The target was the small ribosomal subunit biogenesis GTPase RsgA.

Target sequence: MIGVIVKGIGGFYFVKVDDKVYRCKARGIFRKEGIVPRVGDEVSIVVQEGQESVIDRIFPRRNEFLRPAIANVDRLIIVMAAMRPEPNLTILDRFLVMAEQHRTSVVICLNKIDLDNGEVRRVFAETYKTVYPLVFTSTVTGDGIQTLKGLMAGKKCCFAGPSGVGKSNLLNRLEGRVIAETGEISNKSQRGKHTTRHVELYELEGGGLVFDTPGFTSFDILEAEEDQLAYLYPEMVPLIGKCRYDNCRHLAEPDCRIRDAVASGSIHRSRYESYCSQMKEIQEKRKYQ

Starting minibinder sequence: MDEEKRDRLLEKIRKLSRRIIEKYGDKLDGEDARRFIKNIDNAEKFFILHGVGSKNPEELLKELEKRKKEVEDPILKEYYEEAIEIVEEYRD

Predicted starting complex, target first:
Amino acid sequence: MIGVIVKGIGGFYFVKVDDKVYRCKARGIFRKEGIVPRVGDEVSIVVQEGQESVIDRIFPRRNEFLRPAIANVDRLIIVMAAMRPEPNLTILDRFLVMAEQHRTSVVICLNKIDLDNGEVRRVFAETYKTVYPLVFTSTVTGDGIQTLKGLMAGKKCCFAGPSGVGKSNLLNRLEGRVIAETGEISNKSQRGKHTTRHVELYELEGGGLVFDTPGFTSFDILEAEEDQLAYLYPEMVPLIGKCRYDNCRHLAEPDCRIRDAVASGSIHRSRYESYCSQMKEIQEKRKYQ
Amino acid sequence: MDEEKRDRLLEKIRKLSRRIIEKYGDKLDGEDARRFIKNIDNAEKFFILHGVGSKNPEELLKELEKRKKEVEDPILKEYYEEAIEIVEEYRD
């Protein structure tokens, strides 16, 4: 049977297969190989009548994160608020770079649009609409909630974004529920899904799973080298290798295709400014190493 | 387009995405496989964004035809061709 680890606690792993959850032990070989099953792992299980079910195989992870310890995030929903707090595009661009580093598909969600007179939506559309999927939402009016549900259906999703942008309100609007099929954990309440002690997947009405985690509130650029950063900007990728100089870092070099694209407006200036700031950070870190 | 029809269309598109990945995914390795899966995921998100926001199947078909013309990858063209056929089935 093939399923998804939705929770790990007390040395047991709870694996969802269709509409059923199996309490499983992991084989000792995984510990010997240094493999720790994570919430979000896709696994093969052996179900035995009257005995403990066993995780037989852990399939290769498409992506993974250390904090929280999760795997196979199909879509990262990066939430910004139109107001209170005002959106910081530098912070958003850091989330986007992190998602690219971890090979994670992204949806940008601009929340609280009921507070926006249209100006913030226009800025987001100009900056991101041609680069990333962009959804405008309000939990007050219900705008965009059906679109967000459609993007999350059948996927393992995780929220990210600064504090106060409405991630919890969006989750409540999506009406997620605790996955508790085994009977030993049937008393699990929604009270536990907002704790910081462990991660689990909740099932959304209409299909789809969401990681119930404190979320990603910030990210650092820890792994990108100078020659890798431009590959983490999707709008830059088609232009890499087309500059006059083979080792162009797209900062001040003459005849740079990426800087030409910024000048023409096909790459938004704020995206390039984030690139330059992040490149400076990478260079500063290298100095002290 | 009513909510039930829309939900069935979205489910068919998700099935199309899985079918295309299964058809071609085993024939690729490394970065080619990752890029392929990323491209199919982007096409699915495109469909969902326009499918939920479109007022009628004609609007959705117009956007799908436009996107089909813009892509160069023959597998993505196949994806959009099948997506168009799926939407055609729901045209009243």

Every structure and effect on binding described here came from computational prediction rather than a laboratory test.

## Mutant 1: R14F and L49V

With the starting design as the reference, predicted affinity fell sharply after R14F and L49V. The binder's R14, in helix 1, had only grazed target G150 and A153, while L49, in helix 2, had rested against target P133. The mutant could not be placed reliably on the target, and neither change could be blamed alone.

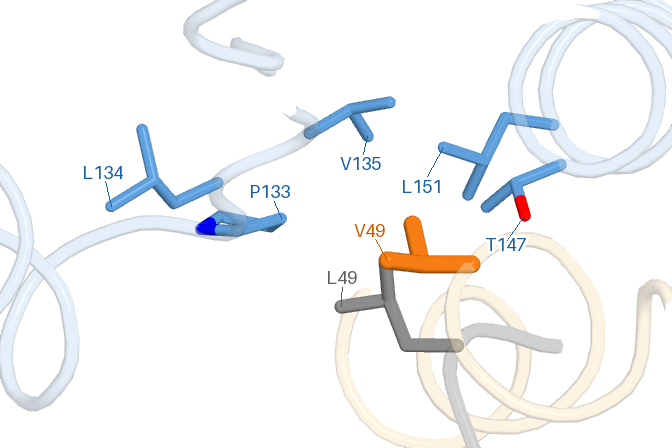
L49V overlaid on the earlier pose, with the old side chain gray, the new one orange, and target residues including P133 and L151 blue. Each close-up shows one of several predicted models, with close polar atoms joined by dashes; the text follows the consensus of the predictions, so the two can differ.

## Mutant 2: L49V

When L49V alone was introduced into the reference, predicted binding improved. Leucine had touched target P133, whereas the shorter valine settled against target L151, perhaps fitting this hydrophobic patch more comfortably. That pointed to R14F as the likely problem in mutant 1. The L49V design became the reference.

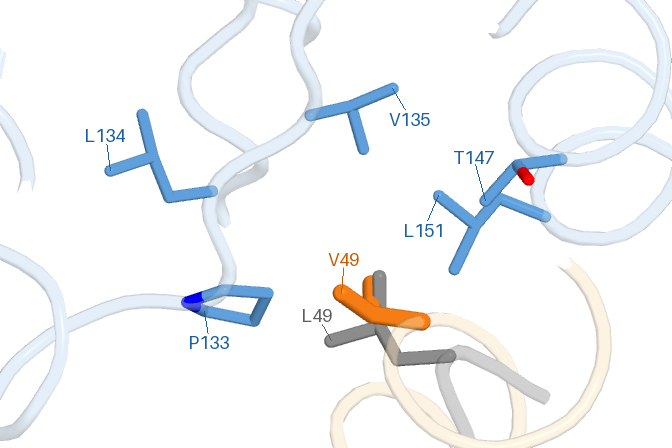
L49V beside target P133, V135 and L151.

## Mutant 3: N42K

Against the reference, N42K was predicted to lose heavily on binding. The binder's N42, in helix 2, had no stable target contact, and the lysine version had no dependable bound structure, so contacts did not explain the loss. N42 stayed.

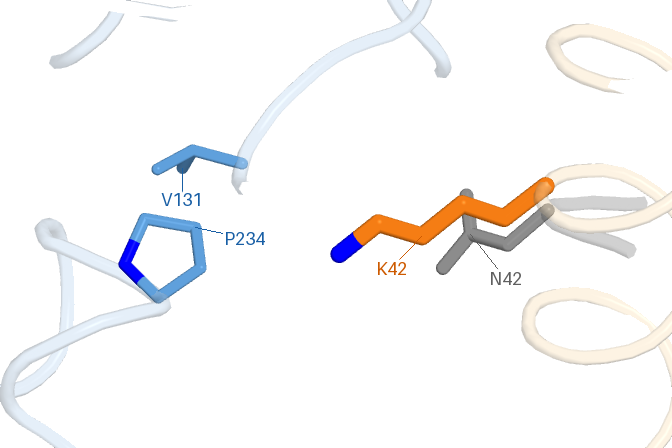
N42K overlaid on the earlier pose, near target V131 and P234.

## Mutant 4: I21V and D41N

Together, I21V and D41N greatly weakened modelled binding. The binder's I21, in helix 1, had no lasting target contact, but D41, in helix 2, had formed a salt bridge with target R75 and a hydrogen bond with S105. Neutralizing that charge may have hurt, though the changes were not separated and no reliable complex emerged. Both were dropped.

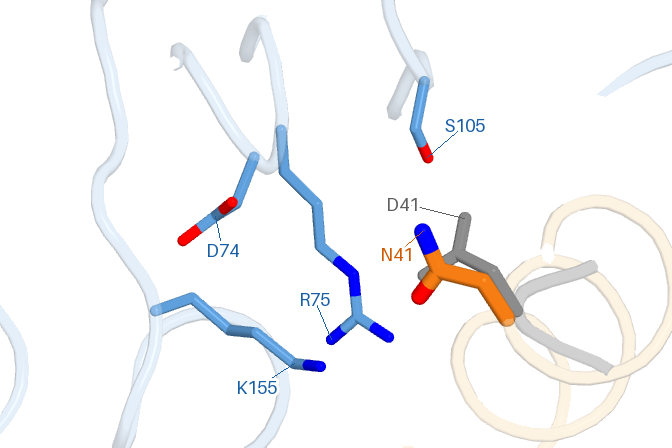
D41N overlaid on the earlier pose, near target R75, S105 and K155.

## Mutant 5: N42K and R91K

Relative to the reference, N42K and R91K made a far poorer predicted binder. Neither N42 nor R91, in the binder's helix 4, had steadily touched the target, and the mutant's placement was uncertain. The conservative swap at 91 evidently did not rescue N42K, and neither was kept.

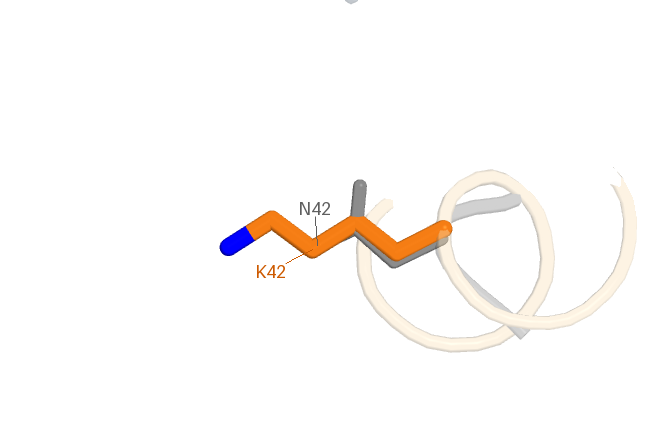
N42K overlaid on the earlier pose, with no target residue close enough to draw.

## Mutant 6: E31Q

Computed affinity dropped far below the reference following E31Q. The binder's E31, in helix 2, had made a salt bridge with target R103, and the mutant found no convincing binding position. Glutamine has nearly the same shape without the charge, suggesting that the charge was what mattered. E31 was retained.

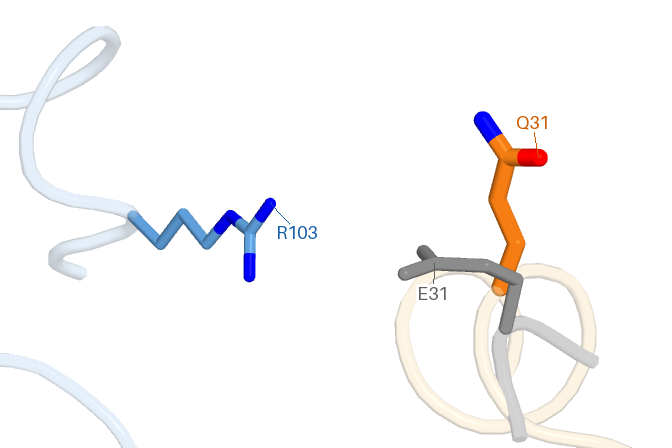
E31Q beside target R103.

## Mutant 7: I37P

When I37P was introduced, predicted binding was severely weakened. The binder's I37 had no consistent target contact, but it sat within helix 2. Proline lacks the backbone hydrogen that a helix uses for bonding, so it may have distorted the main binding helix. No trustworthy complex was available to confirm this, and the change was discarded.

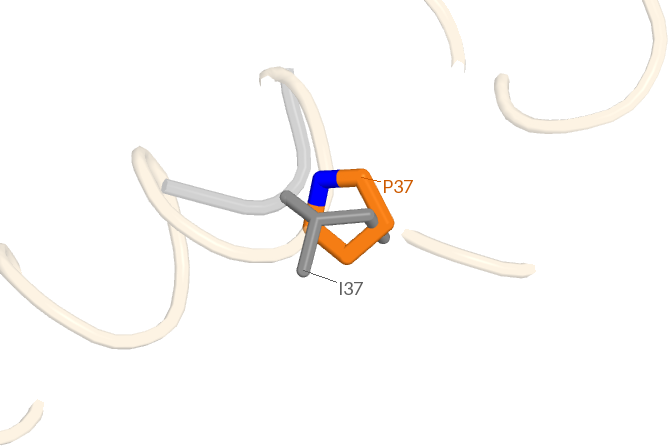
I37P overlaid on the earlier pose, with no target residue within drawing range.

## Mutant 8: E44A

Against the reference, E44A lost by a wide margin on predicted binding. From helix 2, the binder's E44 had formed salt bridges with target R75 and K155. Small, neutral alanine could offer neither, which probably explained why no clear complex formed in the model. The reference stood.

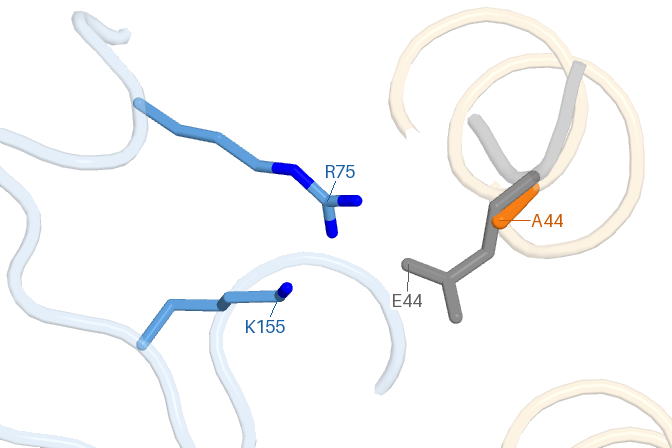
E44A overlaid on the earlier pose, facing target R75 and K155.

## Mutant 9: D41N and K45G

D41N with K45G improved predicted binding. At binder position 41, the salt bridge to target R75 and hydrogen bond to S105 gave way to a backbone hydrogen bond with R75 and a hydrogen bond with K155. One helical turn along, K45 had lain against target R75, P133 and L151 and hydrogen bonded to S105 and the V106 backbone. Glycine only brushed R75, P133 and L151.

Contacts shifted elsewhere too. Binder R34 gained a hydrogen bond to the backbone of target R61 and packing against R62, while binder R35 came near the similarly charged target R103. Binder R6 lost its hold on target Q146, and binder L10 eased away from target G150.

Removing a long, positive side chain beside target R75 may have let the helix reseat. D41N had fared badly with a different partner in mutant 4, but neither change was tested alone, so the credit belonged to the pair. Both entered the reference.

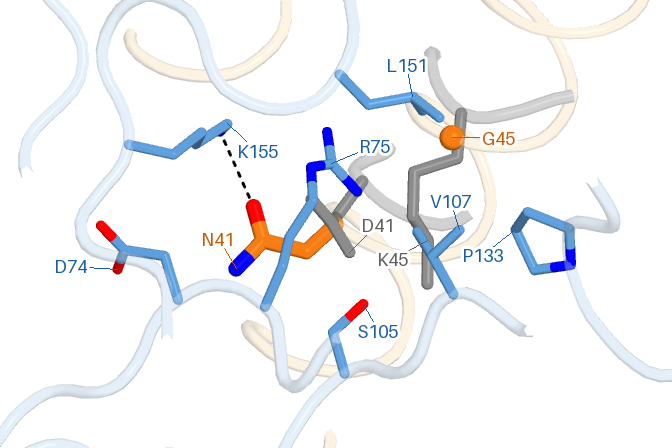
D41N and K45G among target R75, S105, P133, L151 and K155.

## Mutant 10: N42K

Relative to the updated reference, N42K made a much poorer binder in the prediction. The binder's N42 now touched and hydrogen bonded to target S105, while the mutant could not be positioned with confidence. Lysine had also hurt before that bond existed, so its length or charge was a likelier common cause than the lost bond. N42 stayed again.

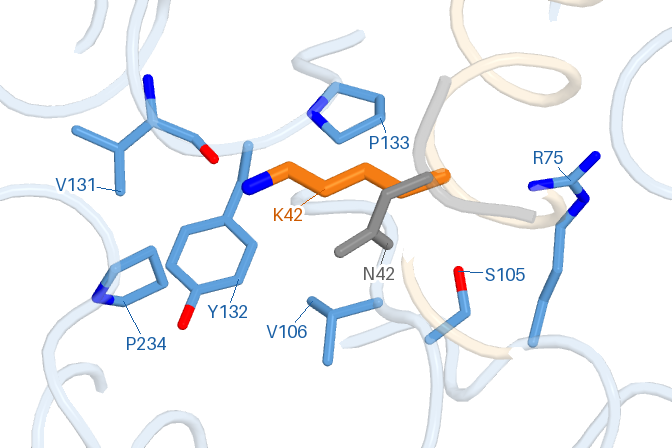
N42K overlaid on the earlier pose, near target R75, S105 and V106.

## Mutant 11: E44R

Predicted affinity decreased steeply from the reference after E44R. The change put a positive charge where binder E44 had paired with target R75 and K155, and no credible complex resulted. Repulsion was plausible, but alanine had also done badly, so losing the acid may have been enough. E44 was kept.

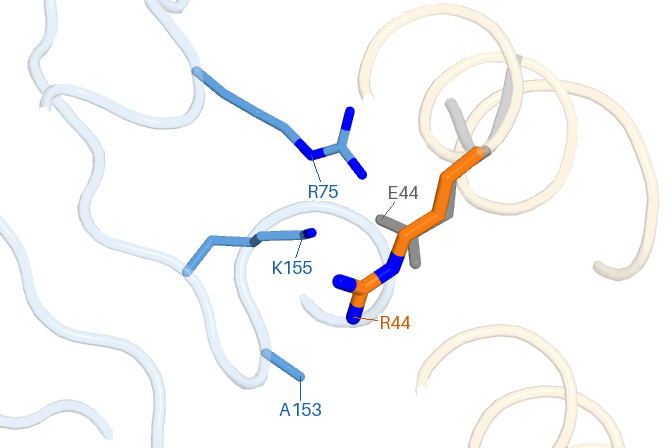
E44R overlaid on the earlier pose, near target R75, A153 and K155.

## Mutant 12: N41S and I48F

When N41S and I48F were introduced together, modelled binding became far weaker. In helix 2, binder N41 had hydrogen bonded with target R75 and K155, and binder I48 had nestled against target G150 and L151. Serine may have been too short or phenylalanine too bulky, but the mutant gave no reliable structure to inspect. Neither was carried forward.

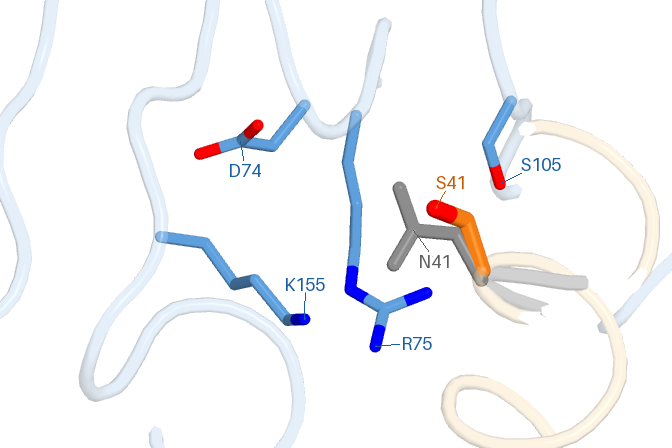
N41S overlaid on the earlier pose, near target D74, R75 and K155.

## Mutant 13: V52F

Against the reference, V52F was predicted to win on binding. The binder's V52, in helix 2, had reached only target T147, whereas phenylalanine spread across Q146, T147 and G150. The broad ring probably helped by covering more of that target helix. V52F joined the reference.

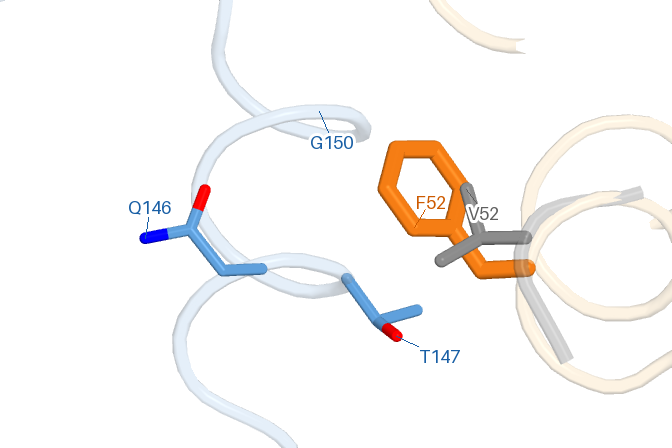
V52F beside target Q146, T147 and G150.

## Mutant 14: L10I and F46N

L10I with F46N sharply weakened predicted binding. Binder L10, in helix 1, had only skimmed target G150, but F46, in helix 2, had covered target T130, V131, Y132 and P133. Trading that ring for a small polar group seemed the likelier cause, though it was not isolated and the mutant's placement was unresolved. Both changes were dropped.

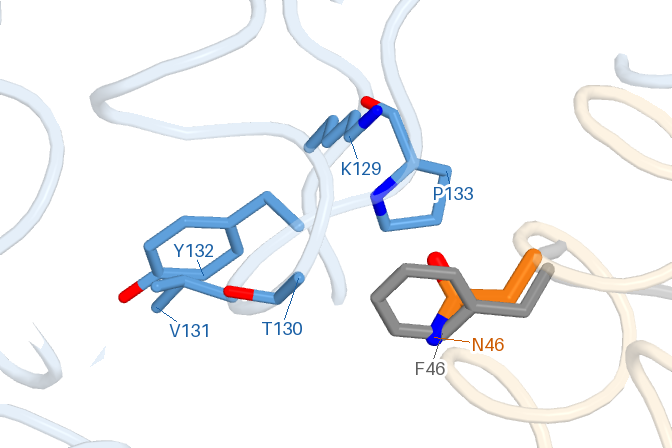
F46N overlaid on the earlier pose, near target T130, V131, Y132 and P133.

## Mutant 15: I48L

Relative to the reference, I48L made a poorer predicted binder. The binder's isoleucine had contacted target G150 and L151, while leucine kept only L151. The two side chains are the same size but branch differently, so shape appeared to matter here. I48 remained.

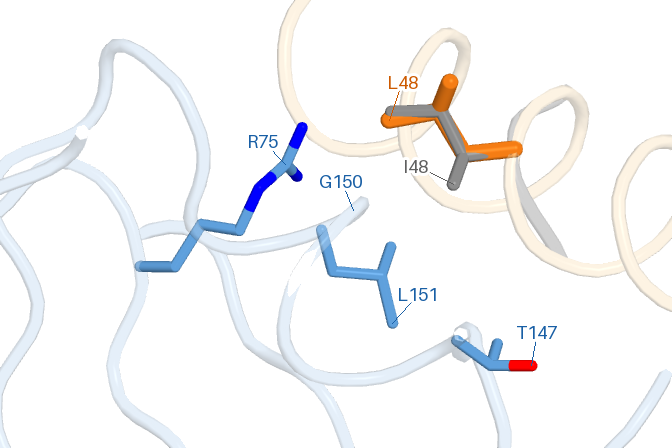
I48L beside target G150 and L151.

## Mutant 16: I13A and E70L

Predicted affinity rose above the reference following I13A and E70L. Binder position 13, in helix 1, had no steady target contact before or after. In helix 3, E70 had none either, but leucine leaned against target T130, whose methyl group offers a small nonpolar surface.

Elsewhere, binder L10 regained its packing on target G150 as binder I48 lost its own. Binder K38 gained a backbone hydrogen bond with target S105, while binder N42 stopped hydrogen bonding to it. The new leucine contact may have helped, but so might repacking around the alanine. Both changes were kept.

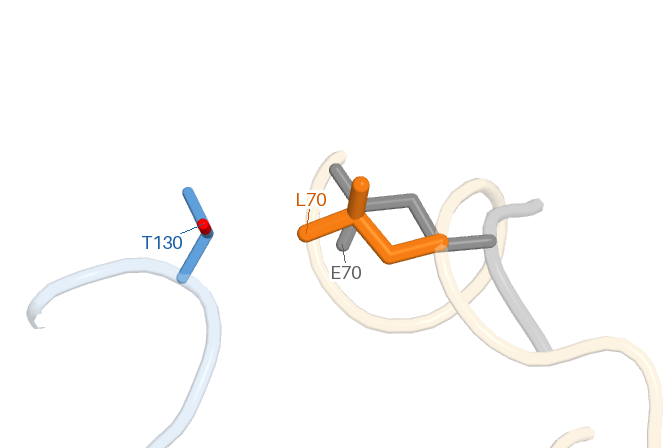
E70L beside target T130.

## What the predictions favored

The best design was mutant 16, which carried I13A, D41N, K45G, L49V, V52F and E70L. It was predicted to bind far better than the start, with a confidently modelled interface.

Final sequence: MDEEKRDRLLEKARKLSRRIIEKYGDKLDGEDARRFIKNINNAEGFFIVHGFGSKNPEELLKELEKRKKLVEDPILKEYYEEAIEIVEEYRD

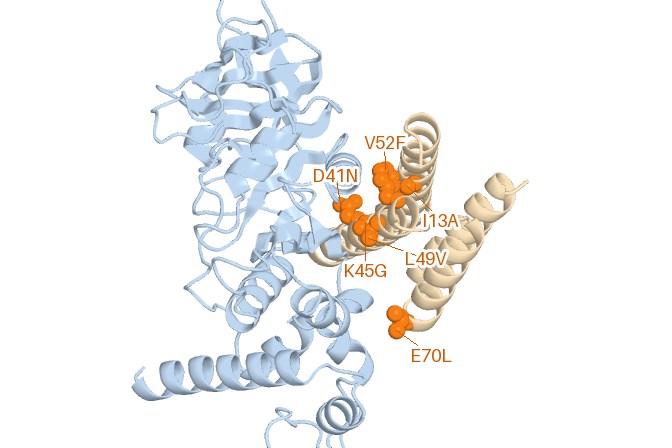
The final complex, with the target pale blue, the binder pale orange, and side chains that differ from the start as orange spheres.

The predictions favored a binder whose helix 2 met the target's positive residues with acids: E31 for target R103, and E44 for target R75 and K155. Between them, binder K38 paired with target E100, and N42 sat against target S105 and V106. Neutral N41 was favored when accompanied by the tiny G45.

Farther along, the preference turned hydrophobic. Aromatic F46 covered target V131 to P133, the branched I48 and V49 met target L151, and aromatic F52 lay across target Q146, T147 and G150. From neighboring helices, binder R14 hydrogen bonded to the target backbone at G150 and A153, and L70, introduced with A13, reached target T130.

The predictions argued against removing the acid at binder position 31 or 44, and against proline at 37, lysine at 42 or leucine at 48. R14F and F46N also looked worth avoiding, though each was seen only alongside another change.